User: How can a nanobody grip a surface that mixes charged side chains and exposed backbone with small hydrophobic patches, when every polar group it buries must give up water? The target is a thioredoxin domain-containing protein from Candidatus Ruthturnera calyptogenae.

Target sequence: MFPNVEGRDFYSNESVLLSDLFSDKVSLVNVWASWCVTCRQEHQMMMNIANNKDLLLIGINYKDTKVDGKRYLEMLGNPFDVILFDPNGKIGLDLGVYATPETFLVNQQGVILHKHIGAIDSKVWEEGFIPHIKKKVI

Starting nanobody: DVQLQESGGGLVQAGGSLRLSCAASGSIDDMIVMGWWRQAPGKEREFVARILLGRPVSLADSVKGRFTISIDSAENTLALQMNRLKPEDTAVYYCFARDSGRYWGQGTQVTVSS

The two are predicted to dock like this:
């Protein structure tokens, strides 16, 4: 079960409850930071994944500053629909995350369908994540 | 490929109002995210407002109570109503939308004189 996490929106600074975001689409929750080398290595993959209309992409900006996080996204592109700011790592702690990147696939009921620690490459994506997303065949 | 075109920018006195519009070449009802960003000279691009999956808006603290974001499905446009404008609101305003791709408009200049 994905924890009932409340945090501040990276841009608006409004309080956000993550469970409110899951309602209509399967969500990909990616924990990242501007100082994270492995996050940079997966960034193009995250940008490609963000073109999936069936997914809501949620970023958790882990133990970072807004200045550095914003610069990172300006330089590399922003794949996220919503980002929560986690400057002290409190959201990461609630998720059981202590390293970046880490990625969760979460359904509309908050159930974790898949979790991956480390960079997502094509093999991880196709074998671990895609089976839970492309189940809509009728 | 969706194309976005902003309109409604211009010069306005402080305390005045403007309404920006963003026309889309595809249906805006299918967008996951629609929103407005702005960039003043020499500054980073700054978040202004967002509609997520048709849900209630998120607004930057600096514009809360003054700006309103809305969708006009009949006109297939995203609107930003800007009231009680301040010189610090001077910027190029960009429309953003996301479905299976991510799209930016070319921007419209808003200039607020003191």
């Amino acid at each position: 079960m994905f924890p009932n996490v409340e945090g501040r929106d990276f841009y608006s600074n409004e309080s956000v409850l993550l469970s409110d975001l899951f309602s209509d689409k399967v969500s990909l929750v990616n924990v990242w930071a501007s100082w994270c080398v492995t996050c940079r290595q997966e960034h193009q993959m995250m940008m490609n994944i963000a073109n999936n209309k069936d997914l809501l992409l949620i970023g958790i900006n882990y133990k970072d500053t807004k200045v550095d996080g914003k610069r990172y996204l300006e330089m590399l592109g922003n794949p996220f629909d919503v980002i929560l700011f986690d400057p002290n790592g409190k959201i990461g702690l609630d998720l059981g995350v202590y390293a970046t990147p880490e990625t969760f696939l979460v359904n509309q009921q908050g159930v974790i369908l898949h979790k991956h620690i480390g960079a997502i490459d094509s093999k991880v994506w196709e074998e671990g994540f895609i089976p839970h997303i492309k189940k809509k065949v009728i | 490929d969706v194309q976005l075109q902003e309109s409604g920018g211009g010069l306005v006195q402080a305390g005045g109002s403007l309404r920006l519009s963003c026309a889309a070449s595809g249906s805006i009802d299918d967008m996951i995210v629609m929103g407005w960003w702005r960039q003043a000279p020499g500054k980073e691009r700054e978040f202004v407002a967002r509609i997520l999956l048709g849900r209630p808006v998120s607004l930057a603290d600096s514009v809360k109570g003054r700006f309103t974001i809305s969708i006009d499905s009949a006109e297939n446009t995203l609107a930003l109503q800007m009231n009680r404008l301040k010189p610090e609101d001077t910027a190029v305003y960009y429309c953003f939308a996301r479905d299976s791709g991510r799209y930016w408009g070319q921007g419209t200049q808003v200039t607020v004189s003191s």

Expert: It has to supply partners that compensate for that water. The structures and outcomes here are computational predictions, likely but not verified by measurement. Numbering is sequential along each chain, with no antibody scheme applied.

User: What does S100D do?

Expert: Binder Ser100, in CDR3, rests against target Lys53. The replacement is favored by the calculation and is carried forward. Asp100 keeps that contact, and binder Ser58 gains a hydrogen bond to target Glu14. A negative charge probably suits the nearby lysine, although no salt bridge appears.

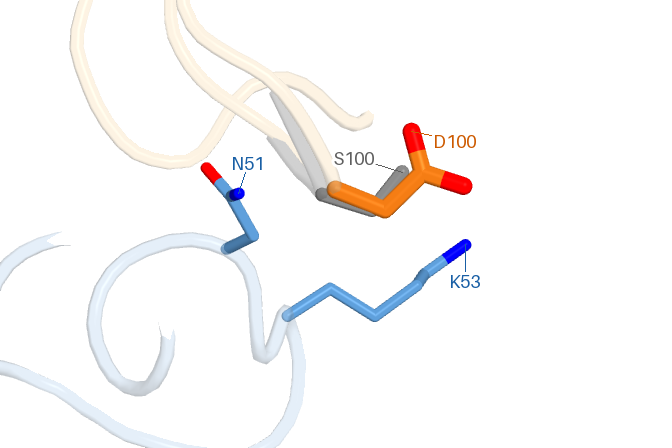
S100D near target Asn51 and Lys53, with the old side chain gray, the new one orange and target residues blue. Throughout, dashed lines are the polar contacts of just the one model drawn; the text goes by what most predictions agree on, which may be fewer bonds.

User: What about I32L/L52Y on that design?

Expert: In CDR1, Ile32 lies against target Lys25 and Lys53, while Leu52 in CDR2 meets target Val82. The pair is computed to be strongly unfavorable and is dropped. The model cannot place this variant reliably. Altered branching or the bulkier tyrosine may spoil the fit.

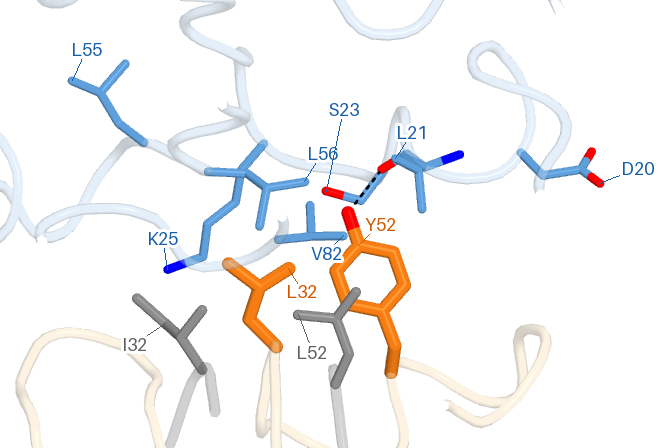
I32L/L52Y with target Leu21, Lys25 and Val82.

User: And L59F/D100G?

Expert: Leu59 in CDR2 grazes target Ser12 and Glu14, and binder Asp100 contacts target Lys53. The calculation strongly disfavors this step. Phe59 makes a backbone hydrogen bond to target Glu14, but Gly100 only skims the surface. Binder Arg55 and Arg98 settle against target Leu21 and Asp81, respectively, while Arg98 loses its bond to the target's Asn52 backbone. Glycine may loosen CDR3, though its effect is not isolated.

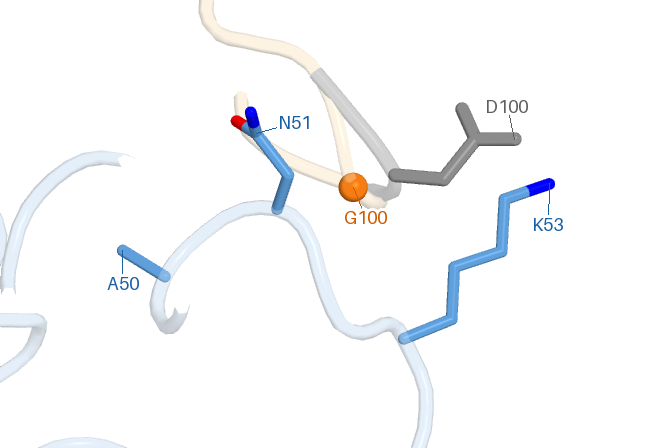
D100G with target Ala50, Asn51 and Lys53.

User: How does L52I/R102L fare?

Expert: Binder Leu52 touches target Val82, and Arg102 in CDR3 hydrogen-bonds to target Asn51. Against the best design so far, the pair is heavily disfavored. No dependable arrangement emerges, so a lost polar contact and a poorly fitting isoleucine are both just possibilities.

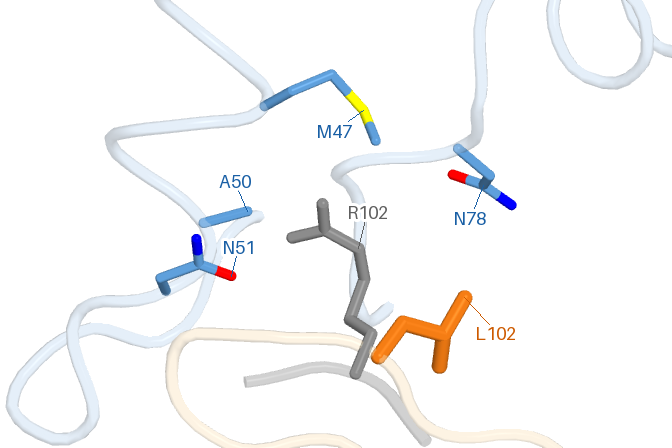
R102L laid onto the earlier design's pose, near target Asn51 and Asn78.

User: What happens with L59M/R98V?

Expert: Binder Leu59 makes only glancing contact. Arg98 in CDR3 hydrogen-bonds to the backbone of target Ala50, Asn52 and Leu55 and forms a salt bridge with target Asp81. The result is computed to be highly unfavorable, with the binder's placement uncertain. Valine's side chain can make none of those bonds, a likely cause, though Met59 could contribute.

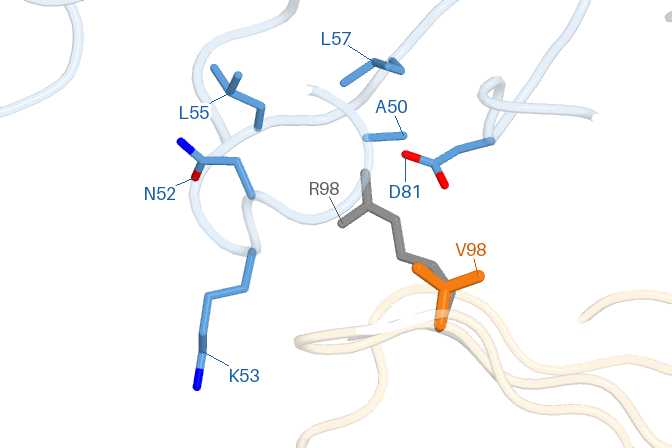
R98V laid onto the earlier design's pose, near target Ala50, Asn52, Leu55 and Asp81.

User: And R98K alone?

Expert: This replaces the same arginine, which links the target's backbone to its Asp81, with another positive residue. Lysine is strongly disfavored by the calculation, and its contacts cannot be assigned. Charge alone seems insufficient: arginine's flat guanidinium group reaches farther and spreads hydrogen bond donors more widely than lysine's amine.

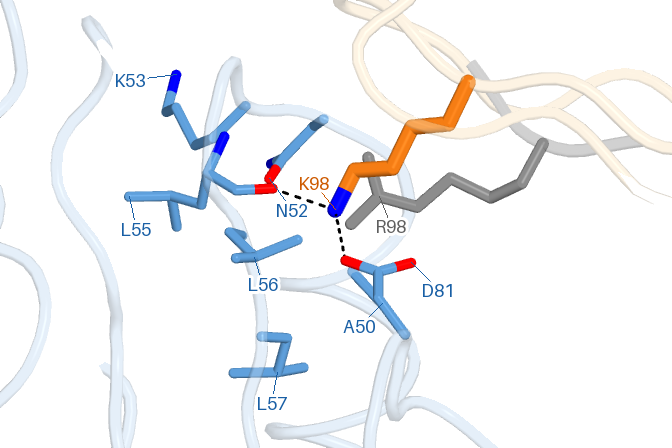
R98K with target Ala50, Asn52, Leu55 and Asp81.

User: What does R98N/G101N give?

Expert: Alongside binder Arg98 and its bonds, this changes Gly101 in CDR3, which brushes target Asn51. The step is computed to be very unfavorable and yields no trustworthy complex. Asparagine is probably too short to stand in for arginine, and losing glycine may also restrict the loop.

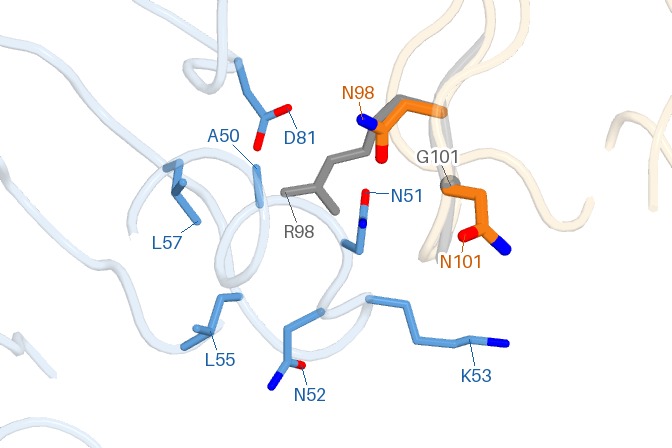
R98N/G101N laid onto the earlier design's pose, near target Asn51, Leu55 and Asp81.

User: What about G54M/R55N in CDR2?

Expert: Binder Gly54 has no lasting target contact, while Arg55 hydrogen-bonds to the backbone of target Asp20. The calculation disfavors the pair by a wide margin, leaving the interface unresolved. Shorter reach at 55 or an altered turn at 54 could be responsible.

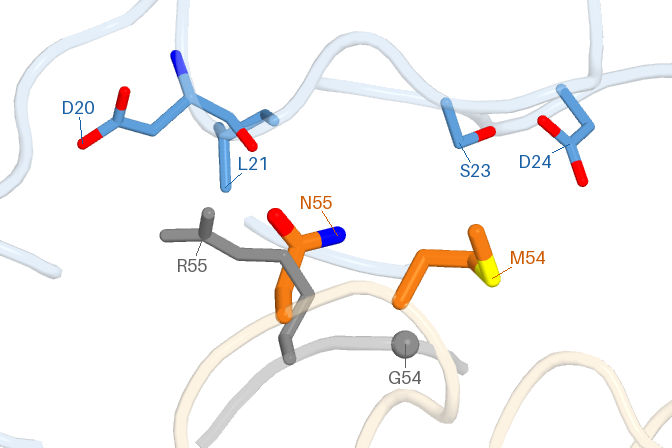
G54M/R55N with target Asp20, Leu21, Ser23 and Asp24.

User: How does R98N do by itself?

Expert: Binder Gly101 stays, so only the arginine bonded to the target's backbone and Asp81 changes. This is strongly disfavored too, with no reliable placement. Asn98 is thus enough for a large setback, plausibly because it lacks both length and charge.

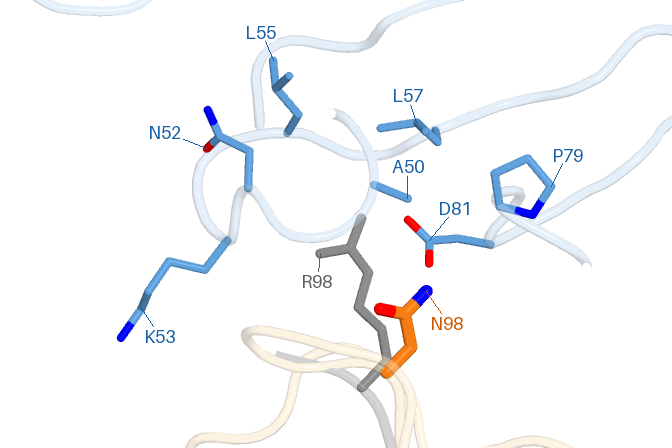
R98N laid onto the earlier design's pose, near target Ala50, Asn52, Leu55 and Asp81.

User: And S58R/R102I?

Expert: Ser58 in CDR2 hydrogen-bonds to target Glu14, as binder Arg102 does to target Asn51. Together the replacements are computed to be highly unfavorable, and the new contacts are unknown. Arginine could complement the glutamate but may be too large here, while isoleucine offers no side-chain hydrogen bond.

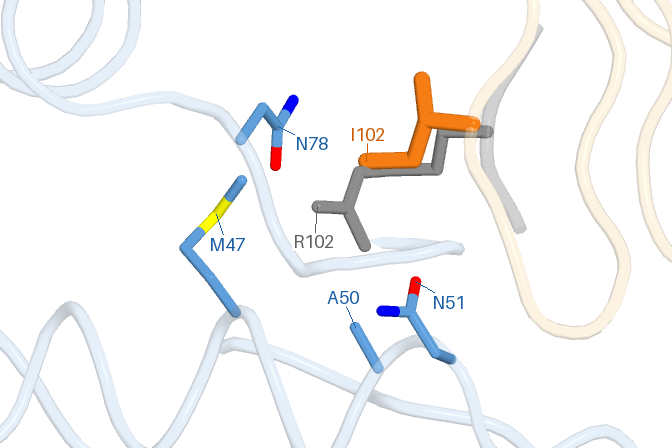
R102I laid onto the earlier design's pose, near target Met47, Asn51 and Asn78.

User: What comes of L53P/R102L?

Expert: Leu53 in CDR2 lightly touches target Asp24 and Lys25, and binder Arg102 bonds to target Asn51. The calculation heavily disfavors this step and settles on no clear geometry. Proline may distort CDR2, or leucine may suit the polar surroundings of position 102 poorly.

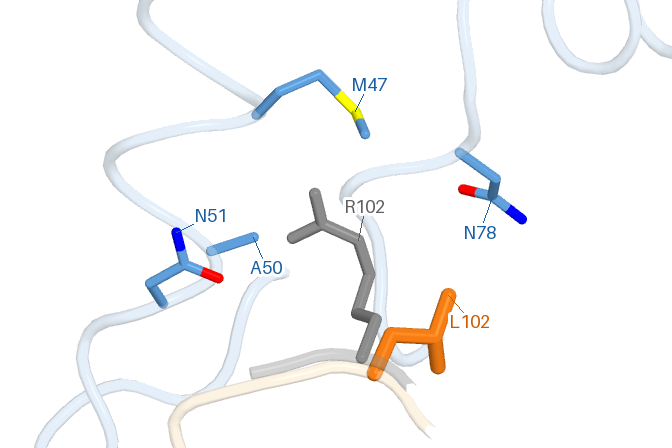
R102L with target Met47, Ala50, Asn51 and Asn78.

User: What about R50Y/R102I?

Expert: Arg50 in CDR2 forms a salt bridge with target Asp9, and binder Arg102 has its bond to target Asn51. This pair is strongly disfavored, with no credible placement. Neither new side chain can reproduce the old interaction, but the cost cannot be divided between them.

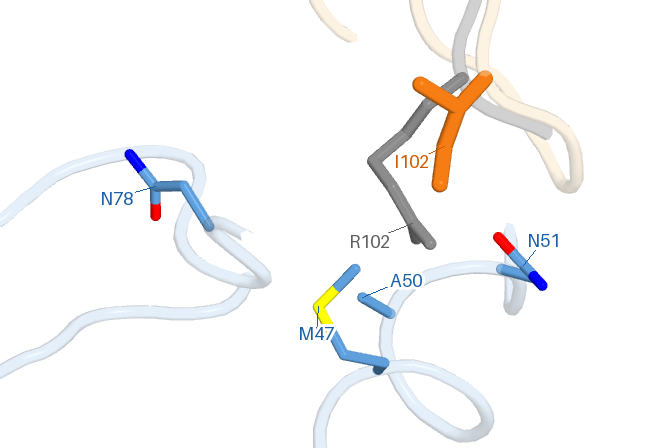
R102I laid onto the earlier design's pose, beside target Ala50, Asn51 and Asn78.

User: And R98H/R102I?

Expert: Both CDR3 arginines change, one bonded to the target's backbone and Asp81, the other to its Asn51. The outcome is computed to be very unfavorable, and the complex is ill defined. Histidine, shorter and mostly neutral, probably cannot span the same partners, and Ile102 may add to the loss.

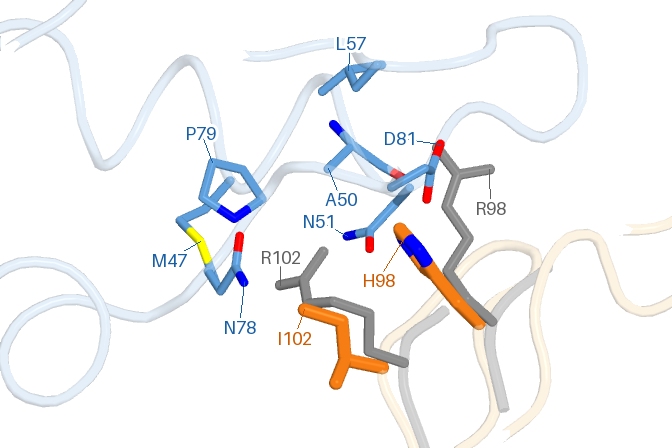
R98H/R102I laid onto the earlier design's pose, near target Ala50, Asn51, Asn78 and Asp81.

User: What does R98T do?

Expert: Threonine takes over from the binder arginine that joins target Asp81 to the backbone around Asn52. By a large margin, it is disfavored by the calculation. No contacts can be trusted, but a short, neutral side chain presumably cannot bridge that gap. The best design so far still carries only S100D.

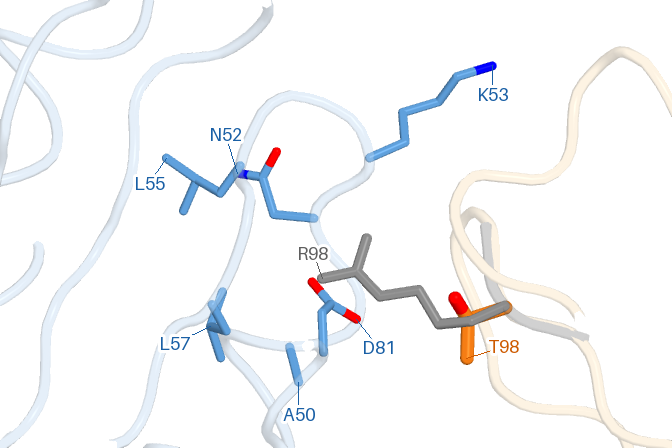
R98T laid onto the earlier design's pose, near target Ala50, Asn52, Leu55 and Asp81.

User: How does V33N/R102Q fare?

Expert: Val33 in CDR1 sits against target Asp81, and binder Arg102 bonds to target Asn51. This step is computed to be favorable, and both replacements are kept. Asn33 stays against Asp81 and adds a hydrogen bond to it, while Gln102 bonds to the backbone of target Asn78. Binder Arg55 gains contact with target Leu21, and binder Asp100 leaves target Lys53.

An amide probably suits the carboxylate better than valine does, though neither replacement can take the credit alone. Position 102 evidently need not be arginine, and glutamine keeps the hydrogen bonding that leucine and isoleucine lack.

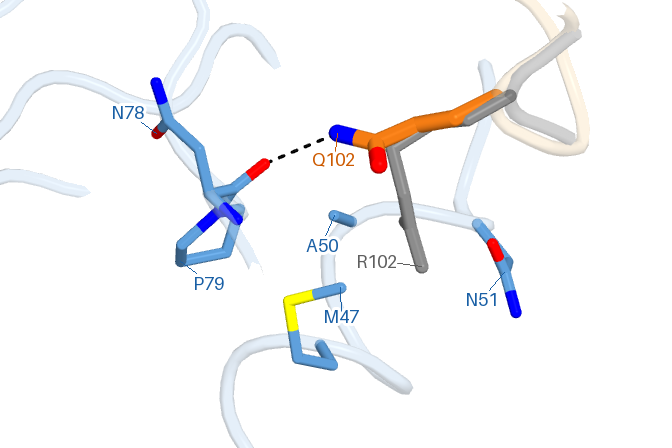
R102Q with target Met47, Asn51, Asn78 and Pro79.

User: What about M34V/D99Y on top of that?

Expert: Met34 in CDR1 has no persistent target contact, and Asp99 in CDR3 only skirts the target from Ala50 to Lys53. The calculation favors the pair, which is carried forward. Tyr99 lies against target Lys53, Val34 still makes no steady contact, and binder Asn33 loses its hydrogen bond to the side chain of target Asp81. The aromatic ring may suit lysine's long hydrocarbon stem. The contacts do not explain any contribution from Val34.

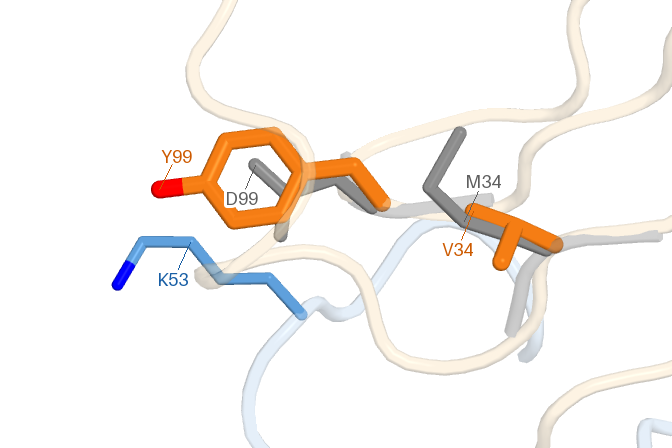
M34V/D99Y with target Lys53.

User: Which design is best overall?

Expert: The one carrying V33N/M34V/D99Y/S100D/R102Q is strongly favored over the start, and its interface is predicted with confidence.

Its sequence: DVQLQESGGGLVQAGGSLRLSCAASGSIDDMINVGWWRQAPGKEREFVARILLGRPVSLADSVKGRFTISIDSAENTLALQMNRLKPEDTAVYYCFARYDGQYWGQGTQVTVSS

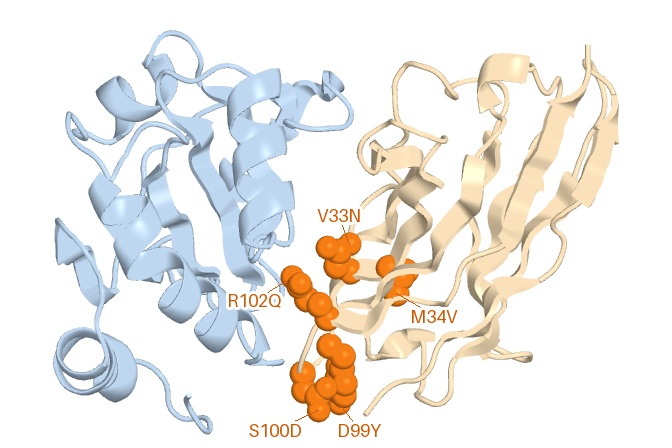
The whole final complex, with the target pale blue, the binder pale orange and side chains that differ from the start as orange spheres.

User: What does this target want from a binder?

Expert: The predictions most clearly favor arginine at binder position 98, joining target Asp81 to the backbone where a helix gives way to a loop. Around it, they favor amides at 33 and 102, bonded in the final model to the backbone of target Asp81 and Asn78, tyrosine at 99 against target Lys53, and aspartate at 100. Of those replacements, only the aspartate is tested alone.

The modelled interface also uses binder Arg50 opposite target Asp9, and binder Ser58 and Lys64 at target Glu14. Framework aromatics Trp37 and Phe47 cover target Tyr11, while binder Ile32, Leu52 and Arg55 meet the target's lysines, Val82 and Leu21, respectively.

The predictions argue against replacing Arg98, even with lysine. More tentatively, since the evidence comes from pairs, they disfavor leucine or isoleucine at 102, glycine at 100, and disturbing the CDR2 contacts. Overall, they favor polar side chains with the reach and shape to meet this target's carboxylates and backbone.